# Shaping a nanobody for a GFA family protein

The target is a GFA family protein from Rhizobium rosettiformans.

Target sequence: MTKLSELQGVRRLRGGCMCGAVAYEITDRFLYAMNCHCSKCRRTTGSAFKPIAGVAVEDFAVTAGSEALFRHGDPEGIHDMHCRTCGSLIYSWIAENGSVKVHVPMGTLSDPPSMKPSMHIFVGSKASWYEILDDLPQFEEFPD

Starting nanobody, numbered sequentially along the chain: EVQLVESGGGLVQAGGSLRLSCVASGITIKDHSMAWYRQPPGNERDWVATIFFSVPSYADSVKGRFTVSRDNAKNTLYLQMNSLEPEDTATYYCWDIEYSIWGQGTLVTVSS

The two are predicted to dock like this:
Amino acid sequence: MTKLSELQGVRRLRGGCMCGAVAYEITDRFLYAMNCHCSKCRRTTGSAFKPIAGVAVEDFAVTAGSEALFRHGDPEGIHDMHCRTCGSLIYSWIAENGSVKVHVPMGTLSDPPSMKPSMHIFVGSKASWYEILDDLPQFEEFPD
Amino acid sequence: EVQLVESGGGLVQAGGSLRLSCVASGITIKDHSMAWYRQPPGNERDWVATIFFSVPSYADSVKGRFTVSRDNAKNTLYLQMNSLEPEDTATYYCWDIEYSIWGQGTLVTVSS
């Protein structure tokens, strides 16, 4: 079981899959939070977008049920980890340019984070049946 | 050595304004994603504002009253706080997302 980095005064948030087989914790200091409308995010969640919390690797830990995780994608690069029992997407491993970020779908959090999604990305691939009604900034791909 | 140092906190009456500064040394913060968090007395740190590359975002409780900005020439991140309320009382922390480094904090006390 991997332990989280400890920061004084910063909350730890719990989350997990639908069936309870997989649990995780994250530190409430997201690098970013955003709604991703790309086609991969829509397909892997079955949703109009994926509300992602981006965290550093040291701020994320699977706390139970790591043996129940199922990987889809490149083991050395970008991949998604699902619960093999219920299918819930638990996290995505984003290894790019010599660094790694963990993306957590925010719908799996049990505890409320202090940061909410602050923008929409990849709206060039937005589902045609979904209308964005908030006033958050929208980007065709990614902000510069 | 990389450091962030917050300043500009103090005692202010409700309705007043303060500008917090976060001066970086040992790194250049140009184009860094950076954030402000605050910790009210006896509570946990909560997100206040982020500048993600050049895009600012704000917690609902401060939207319209607080503005995050950066002065690259001074290597400094700012938080302009207007229309302050007693519930804004907290220690305010600067965080460089790229280096995952926090400052020591600056106390803001808003009196009614």
């Amino acid at each position: 079981m991997t332990k989280l980095s400890e920061l004084q005064g910063v909350r730890r948030l719990r989350g997990g899959c639908m069936c309870g087989a997989v649990a995780y914790e994250i530190t409430d200091r997201f690098l970013y939070a955003m709604n991703c409308h790309c086609s991969k995010c829509r397909r892997t969640t079955g949703s109009a977008f994926k509300p992602i919390a981006g965290v550093a690797v040291e701020d994320f830990a699977v706390t139970a049920g790591s043996e129940a995780l199922f990987r889809h994608g490149d083991p050395e690069g970008i991949h998604d980890m699902h619960c093999r029992t219920c299918g819930s997407l638990i996290y995505s491993w984003i290894a790019e340019n010599g660094s790694v970020k963990v993306h957590v779908p925010m719908g799996t959090l049990s505890d409320p984070p202090s940061m909410k999604p602050s923008m929409h990305i990849f709206v060039g691939s937005k589902a045609s049946w979904y209308e964005i009604l908030d006033d958050l900034p929208q980007f065709e791909e990614f902000p510069d | 050595e990389v450091q962030l140092v917050e300043s500009g906190g103090g005692l202010v009456q409700a309705g007043g304004s303060l500008r917090l500064s976060c001066v970086a040394s040992g790194i250049t913060i140009k184009d860094h994603s950076m954030a402000w968090y605050r910790q009210p007395p006896g509570n946990e740190r909560d997100w206040v504002a982020t500048i993600f590359f050049s895009v600012p975002s704000y917690a609902d409780s401060v939207k319209g009253r607080f503005t995050v900005s950066r002065d690259n020439a001074k290597n400094t991140l700012y938080l302009q706080m207007n229309s302050l309320e007693p519930e804004d009382t907290a220690t305010y922390y600067c965080w460089d997302i790229e280096y995952s480094i926090w400052g020591q904090g600056t106390l803001v006390t808003v009196s009614s």

All structures and effects on binding here are computed, not measured, and may be mistaken.

## CDR3 and CDR2 around target R29 and F142

What does S100G, in the binder's CDR3, do?

Result: Computed binding stays about the same, and the starting design remains the running best. Glycine gives up the serine's hydrogen bond to target R29, and binder W47 loses one to the backbone of target S114. Neither bond seems essential here.

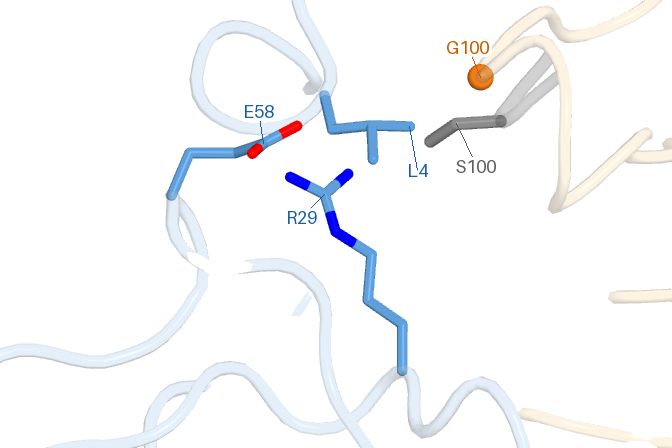
S100G near target L4, R29 and E58, with the old side chain gray, the new one orange and target residues blue. Dashes in these pictures mark polar contacts in a single prediction; some don't hold up in repeat predictions, and the text doesn't count them.

How does F53K/W95Y, pairing a CDR2 swap with a CDR3 swap, fare?

Result: This mutant is predicted to improve binding and becomes the running best. K53 lies against target F142 and D144, as phenylalanine did, but brings a positive charge to that acidic chain end. Y95 trades tryptophan's packing on target R29, F30 and L31 for a hydrogen bond to R29, while binder W102 leaves target L7. Either swap could account for the gain.

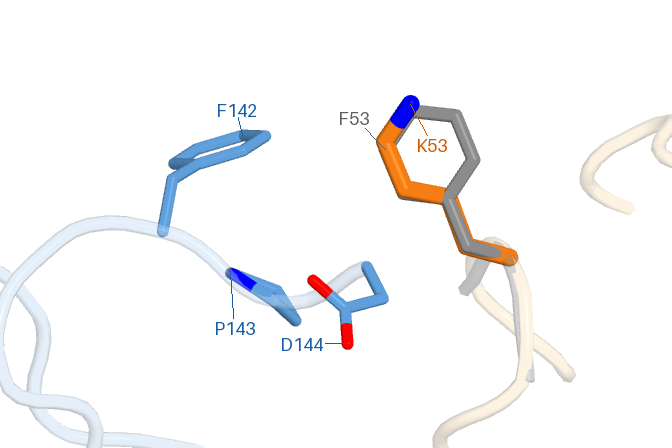
F53K beside target F142, P143 and D144.

What happens when I97R puts a charge in CDR3?

Result: The modelled interaction gets weaker, so I97 stays. Isoleucine rests on target L31, whereas arginine also reaches R29 and F30 and hydrogen-bonds to the F30 backbone. The pose shifts, bringing binder S33 onto target L31 and T50 onto M115, while binder Y37 leaves R29 and E44 loses its salt bridge to R11. A positive charge may sit poorly beside target R29.

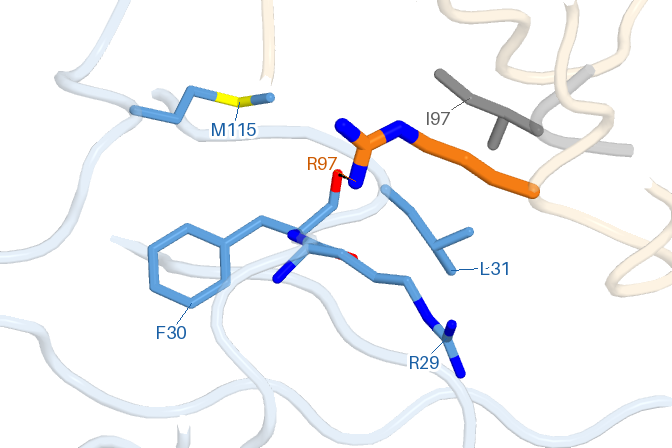
I97R with target R29, F30, L31 and M115.

## The CDR2 loop

Does the smaller side chain of F52L change anything?

Result: It is predicted to diminish binding sharply and is dropped. F52 nestles among target Y32, M34, F142 and P143, but with leucine the binder cannot be placed reliably. Leucine is also hydrophobic, so the likely shortfall is the size and flat face of an aromatic ring.

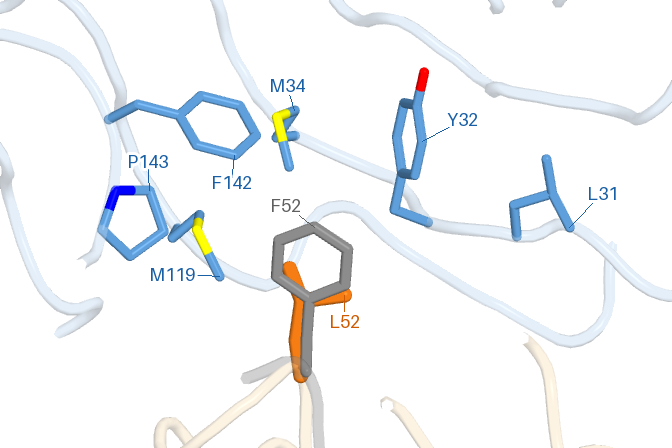
F52L among target L31, Y32, M34, M119, F142 and P143.

And K53G, one position along?

Result: Computed binding goes down steeply, and lysine is retained. K53 lies along target F142 and D144, while the glycine mutant has no dependable pose. Removing the side chain plausibly costs that packing and makes the loop floppier.

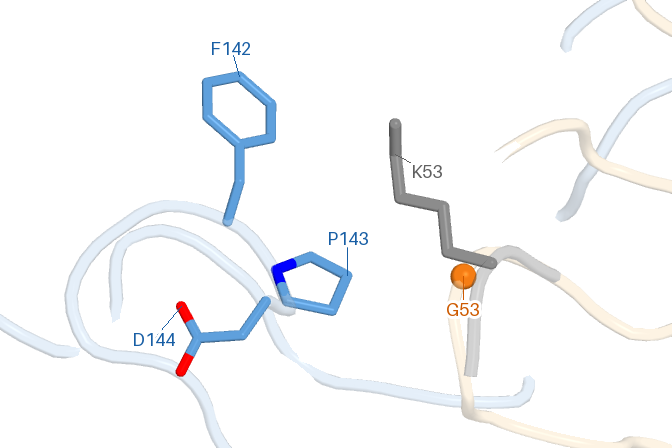
K53G near target F142, P143 and D144.

What about a larger ring, with F52W?

Result: The calculation strongly favors this mutant, making it the running best. Tryptophan keeps target Y32, M34 and P143 and exchanges F142 for M119. The pose shifts: binder S33 hydrogen-bonds to the backbone of target L31 and T50 meets M115, while the Y37 contact with target R29 and the E44 salt bridge with R11 disappear.

The same rearrangement accompanied I97R, so it is unlikely to explain the gain alone. The progression from leucine through phenylalanine to tryptophan suggests that this hydrophobic patch rewards a broad ring.

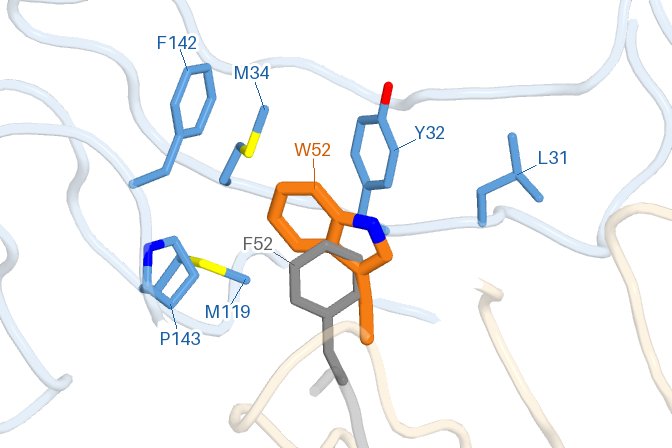
F52W among target L31, Y32, M34, M119, F142 and P143.

How does the loop respond to S54P?

Result: Binding is predicted to be severely impaired, and serine stays. S54 hydrogen-bonds to the backbone of target D144 through both its own backbone and its side chain. Proline has neither an amide hydrogen nor a hydroxyl, and it restricts the loop's shape, which may be why no convincing pose emerges.

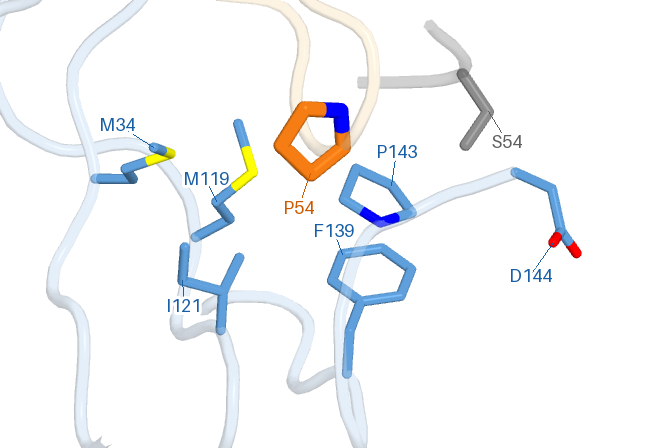
S54P laid onto the earlier design's pose, near target M34, M119, F139, P143 and D144.

## The three CDRs, from target R29 to D144

Does I97L, an exchange of isomers in CDR3, matter?

Result: Computed binding hardly moves, and the running best keeps isoleucine. Leucine preserves the contact with target L31 and adds one with R29. Either medium-sized aliphatic side chain appears to suit this spot.

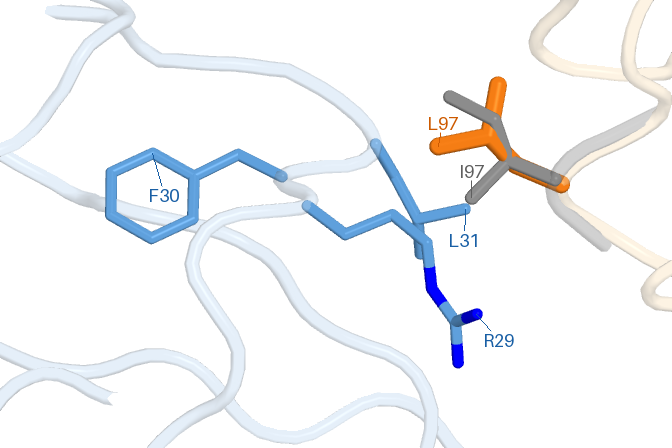
I97L beside target R29, F30 and L31.

What comes of K53A/Y95W, which returns position 95 to its starting residue?

Result: The pair is disfavored by the calculation and set aside. K53 now touches target P143 and D144, but alanine reaches only P143. W95 packs against target V10 and R29 without tyrosine's hydrogen bond to R29. Both swaps remove polar groups from beside charged target residues, and their effects cannot be separated.

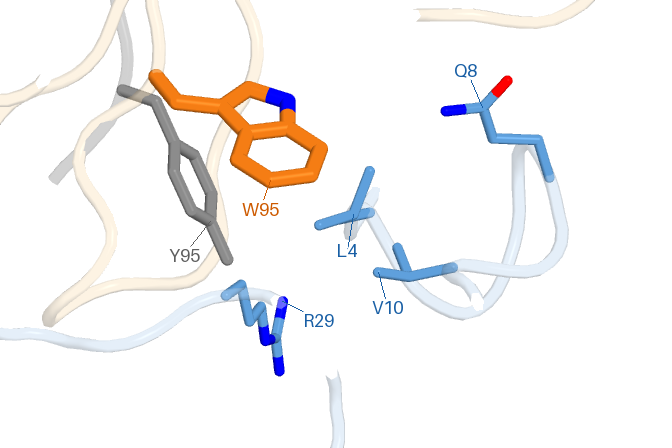
Y95W with target L4, Q8, V10 and R29.

How does S33R/S100P, spanning CDR1 and CDR3, turn out?

Result: The modelled interaction gets much weaker, so neither swap is kept. R33 leans on target Y32 and gives up serine's packing and backbone hydrogen bond at L31. P100 makes no lasting contact, though S100 only grazed target R29.

The binder shifts, gaining contacts with target V10, F30 and L31 through other residues, but W52 leaves target Y32, T50 leaves M115 and W47 leaves S114. Arginine may crowd the tryptophan's site, or proline may distort CDR3.

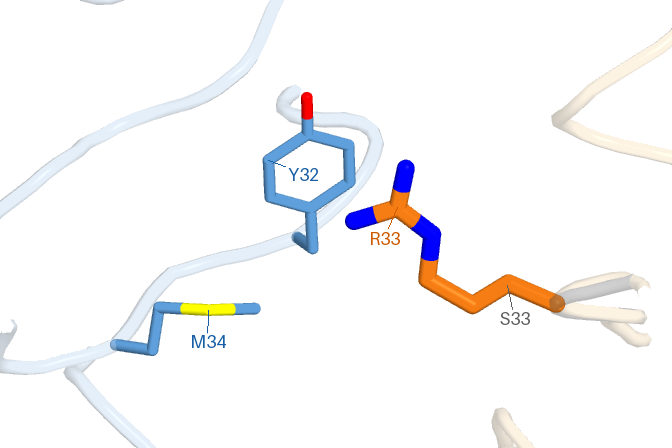
S33R near target Y32 and M34, with the old binder laid onto the new pose.

What if S57I/E98F makes both CDR2 and CDR3 more hydrophobic?

Result: Computed binding goes down a long way, and the running best stands. Binder S57 touches target M115 and hydrogen-bonds to S118, while E98 rests on target L31 and forms a salt bridge with K101. The mutant's pose is uncertain, but neither new side chain could supply those polar bonds. Either loss might be responsible.

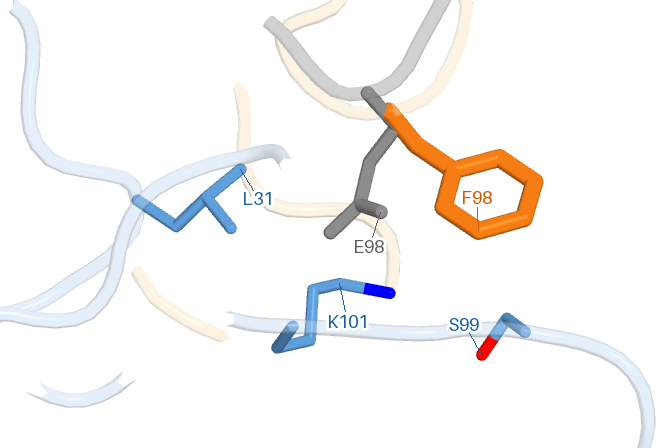
E98F laid onto the earlier design's pose, near target L31, S99 and K101.

What does K53I/I97L do?

Result: This combination is predicted to diminish binding greatly and is discarded. No trustworthy pose shows what becomes of the K53 contacts with target P143 and D144, or the I97 contact with L31. Because I97L alone was neutral on the same design, suspicion falls on K53I. Phenylalanine was tolerated at 53 earlier, so isoleucine's branching near the backbone may matter more than its lack of charge.

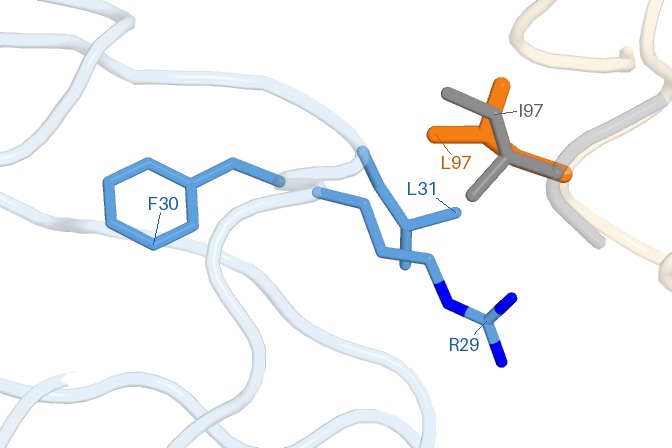
I97L laid onto the earlier design's pose, beside target R29, F30 and L31.

## CDR2 beside target S118 and D144

What happens with S57R on its own?

Result: The calculation heavily disfavors it, leaving S57 in place. Serine fits against target M115 and bonds to S118, whereas the arginine mutant finds no clear docking position. A long cation may be too bulky here and unwelcome near target K116. Limited room would also fit the S57I/E98F outcome.

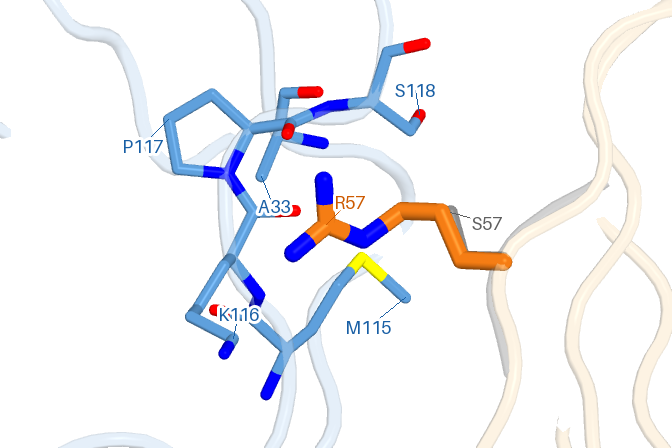
S57R laid onto the earlier design's pose, near target M115, K116, P117 and S118.

What is the effect of S54Y, which places the hydroxyl on a ring?

Result: The modelled interaction becomes far weaker, and the swap is not adopted. Tyrosine packs against target F139, P143 and D144, but serine's hydrogen bonds to the D144 backbone vanish. Together with S54P, this suggests that the position needs close hydrogen-bonding geometry, which added packing does not replace.

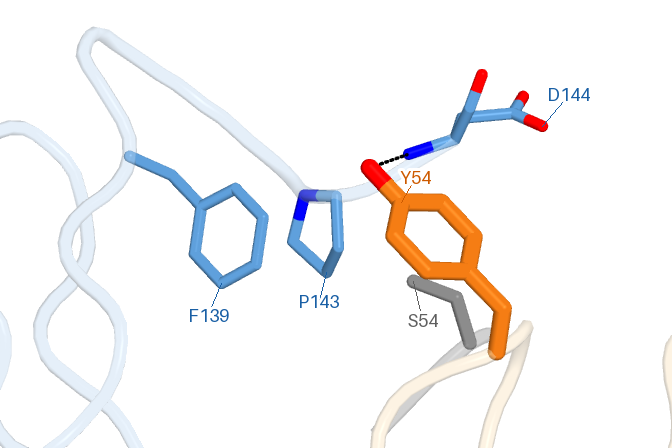
S54Y against target F139, P143 and D144.

## Acidic side chains in CDR3 and CDR2

How does Y95D, at the base of CDR3, fare?

Result: It is predicted to boost binding and becomes the running best. Tyrosine's packing and hydrogen bond give way to a salt bridge with the same target residue, R29. Binder I97 also settles against R29, while framework E44 touches target G9 and R45 forms a backbone hydrogen bond with it. Complementing the arginine's charge appears more useful than covering it with a ring.

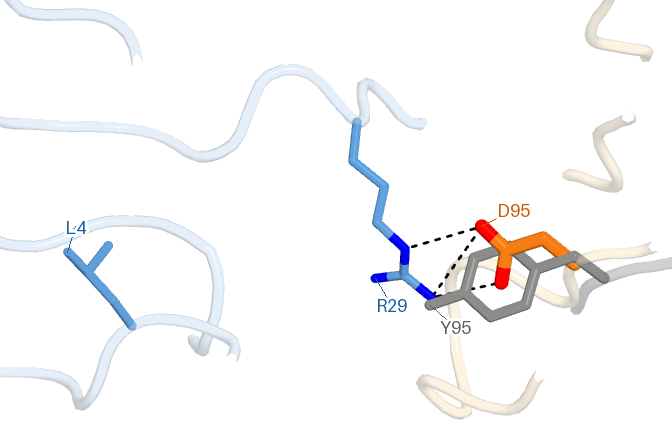
Y95D with target L4 and R29.

What follows from S54D/I97Y?

Result: Computed binding goes down markedly, and both swaps are left behind. D54 holds no stable contact, losing serine's bonds to target D144, whose negative charge may repel it. Y97 retains packing on target R29 and L31, extends to F30, V55 and A56, and hydrogen-bonds to D59 and the A56 backbone.

However, the backbone bond from position 97 to target R29 goes, as do the links from binder R45 to target G9, E98 to L31 and S100 to E58. The other swaps at 54 make S54D a plausible cause, though I97Y is not tested alone.

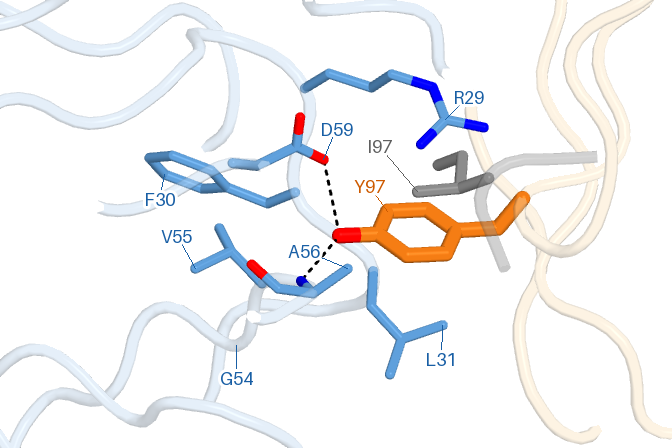
I97Y among target R29, F30, L31, V55, A56 and D59.

Does lengthening a CDR3 acid with D96E make a difference?

Result: Predicted binding is essentially unchanged, so D96 stays. Both acids merely brush target R29. Elsewhere, binder R45 gains contact with target Q8 and S100 bonds to R29, while E98 leaves L31 and W102 leaves L7. These small changes may offset one another.

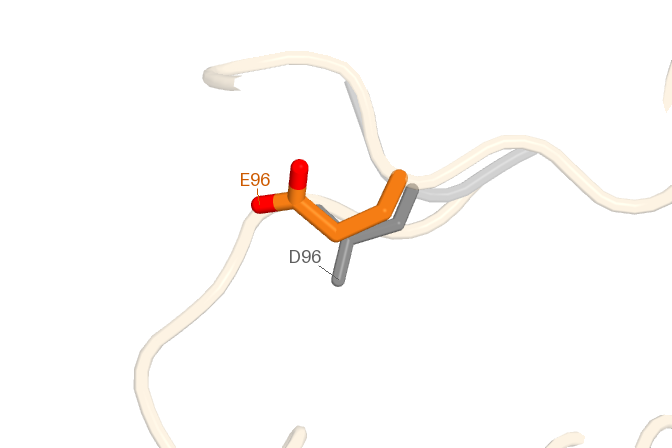
D96E, with no target residue close enough to be drawn.

## What this target wants from a binder

The overall best design carries F52W/F53K/W95D relative to the start. Its predicted binding is far stronger, and its interface is modelled with confidence.

Final sequence: EVQLVESGGGLVQAGGSLRLSCVASGITIKDHSMAWYRQPPGNERDWVATIWKSVPSYADSVKGRFTVSRDNAKNTLYLQMNSLEPEDTATYYCDDIEYSIWGQGTLVTVSS

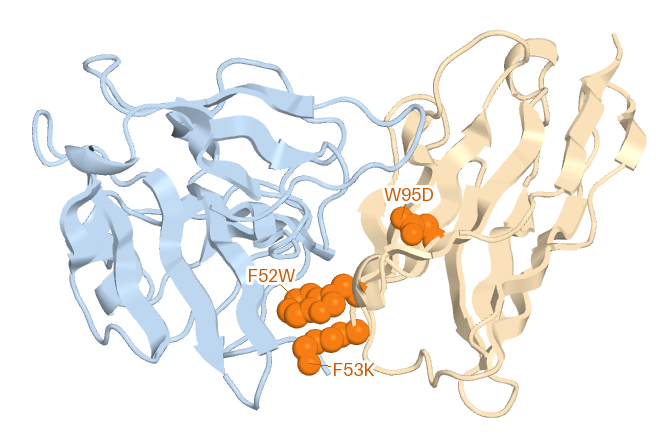
The final complex, with the target pale blue, the binder pale orange and side chains that differ from the start as orange spheres.

In CDR2, the predictions favor a large aromatic at 52, with tryptophan covering target Y32, M34, M119 and P143. They favor lysine at 53 beside target P143, although its own benefit is never isolated. Serine is preferred at 54, bonding to the target D144 backbone, and at 57, bonding to S118.

In CDR3, they favor aspartate at 95 opposite target R29, and isoleucine or leucine at 97 against L31. Binder S33 at target L31, and E98 paired with K101, also seem worth keeping, though each is changed only alongside another swap. The framework adds modelled support through W47 on target S114 and M115, D60 with K116, and R45 with G9. D96E and S100G make little difference where tested.

The predictions argue against leucine at 52, glycine or probably isoleucine at 53, replacing either CDR2 serine at 54 or 57, and arginine at 97. Extra contacts count for little in these models when the existing hydrogen bonds and charge pairs are lost.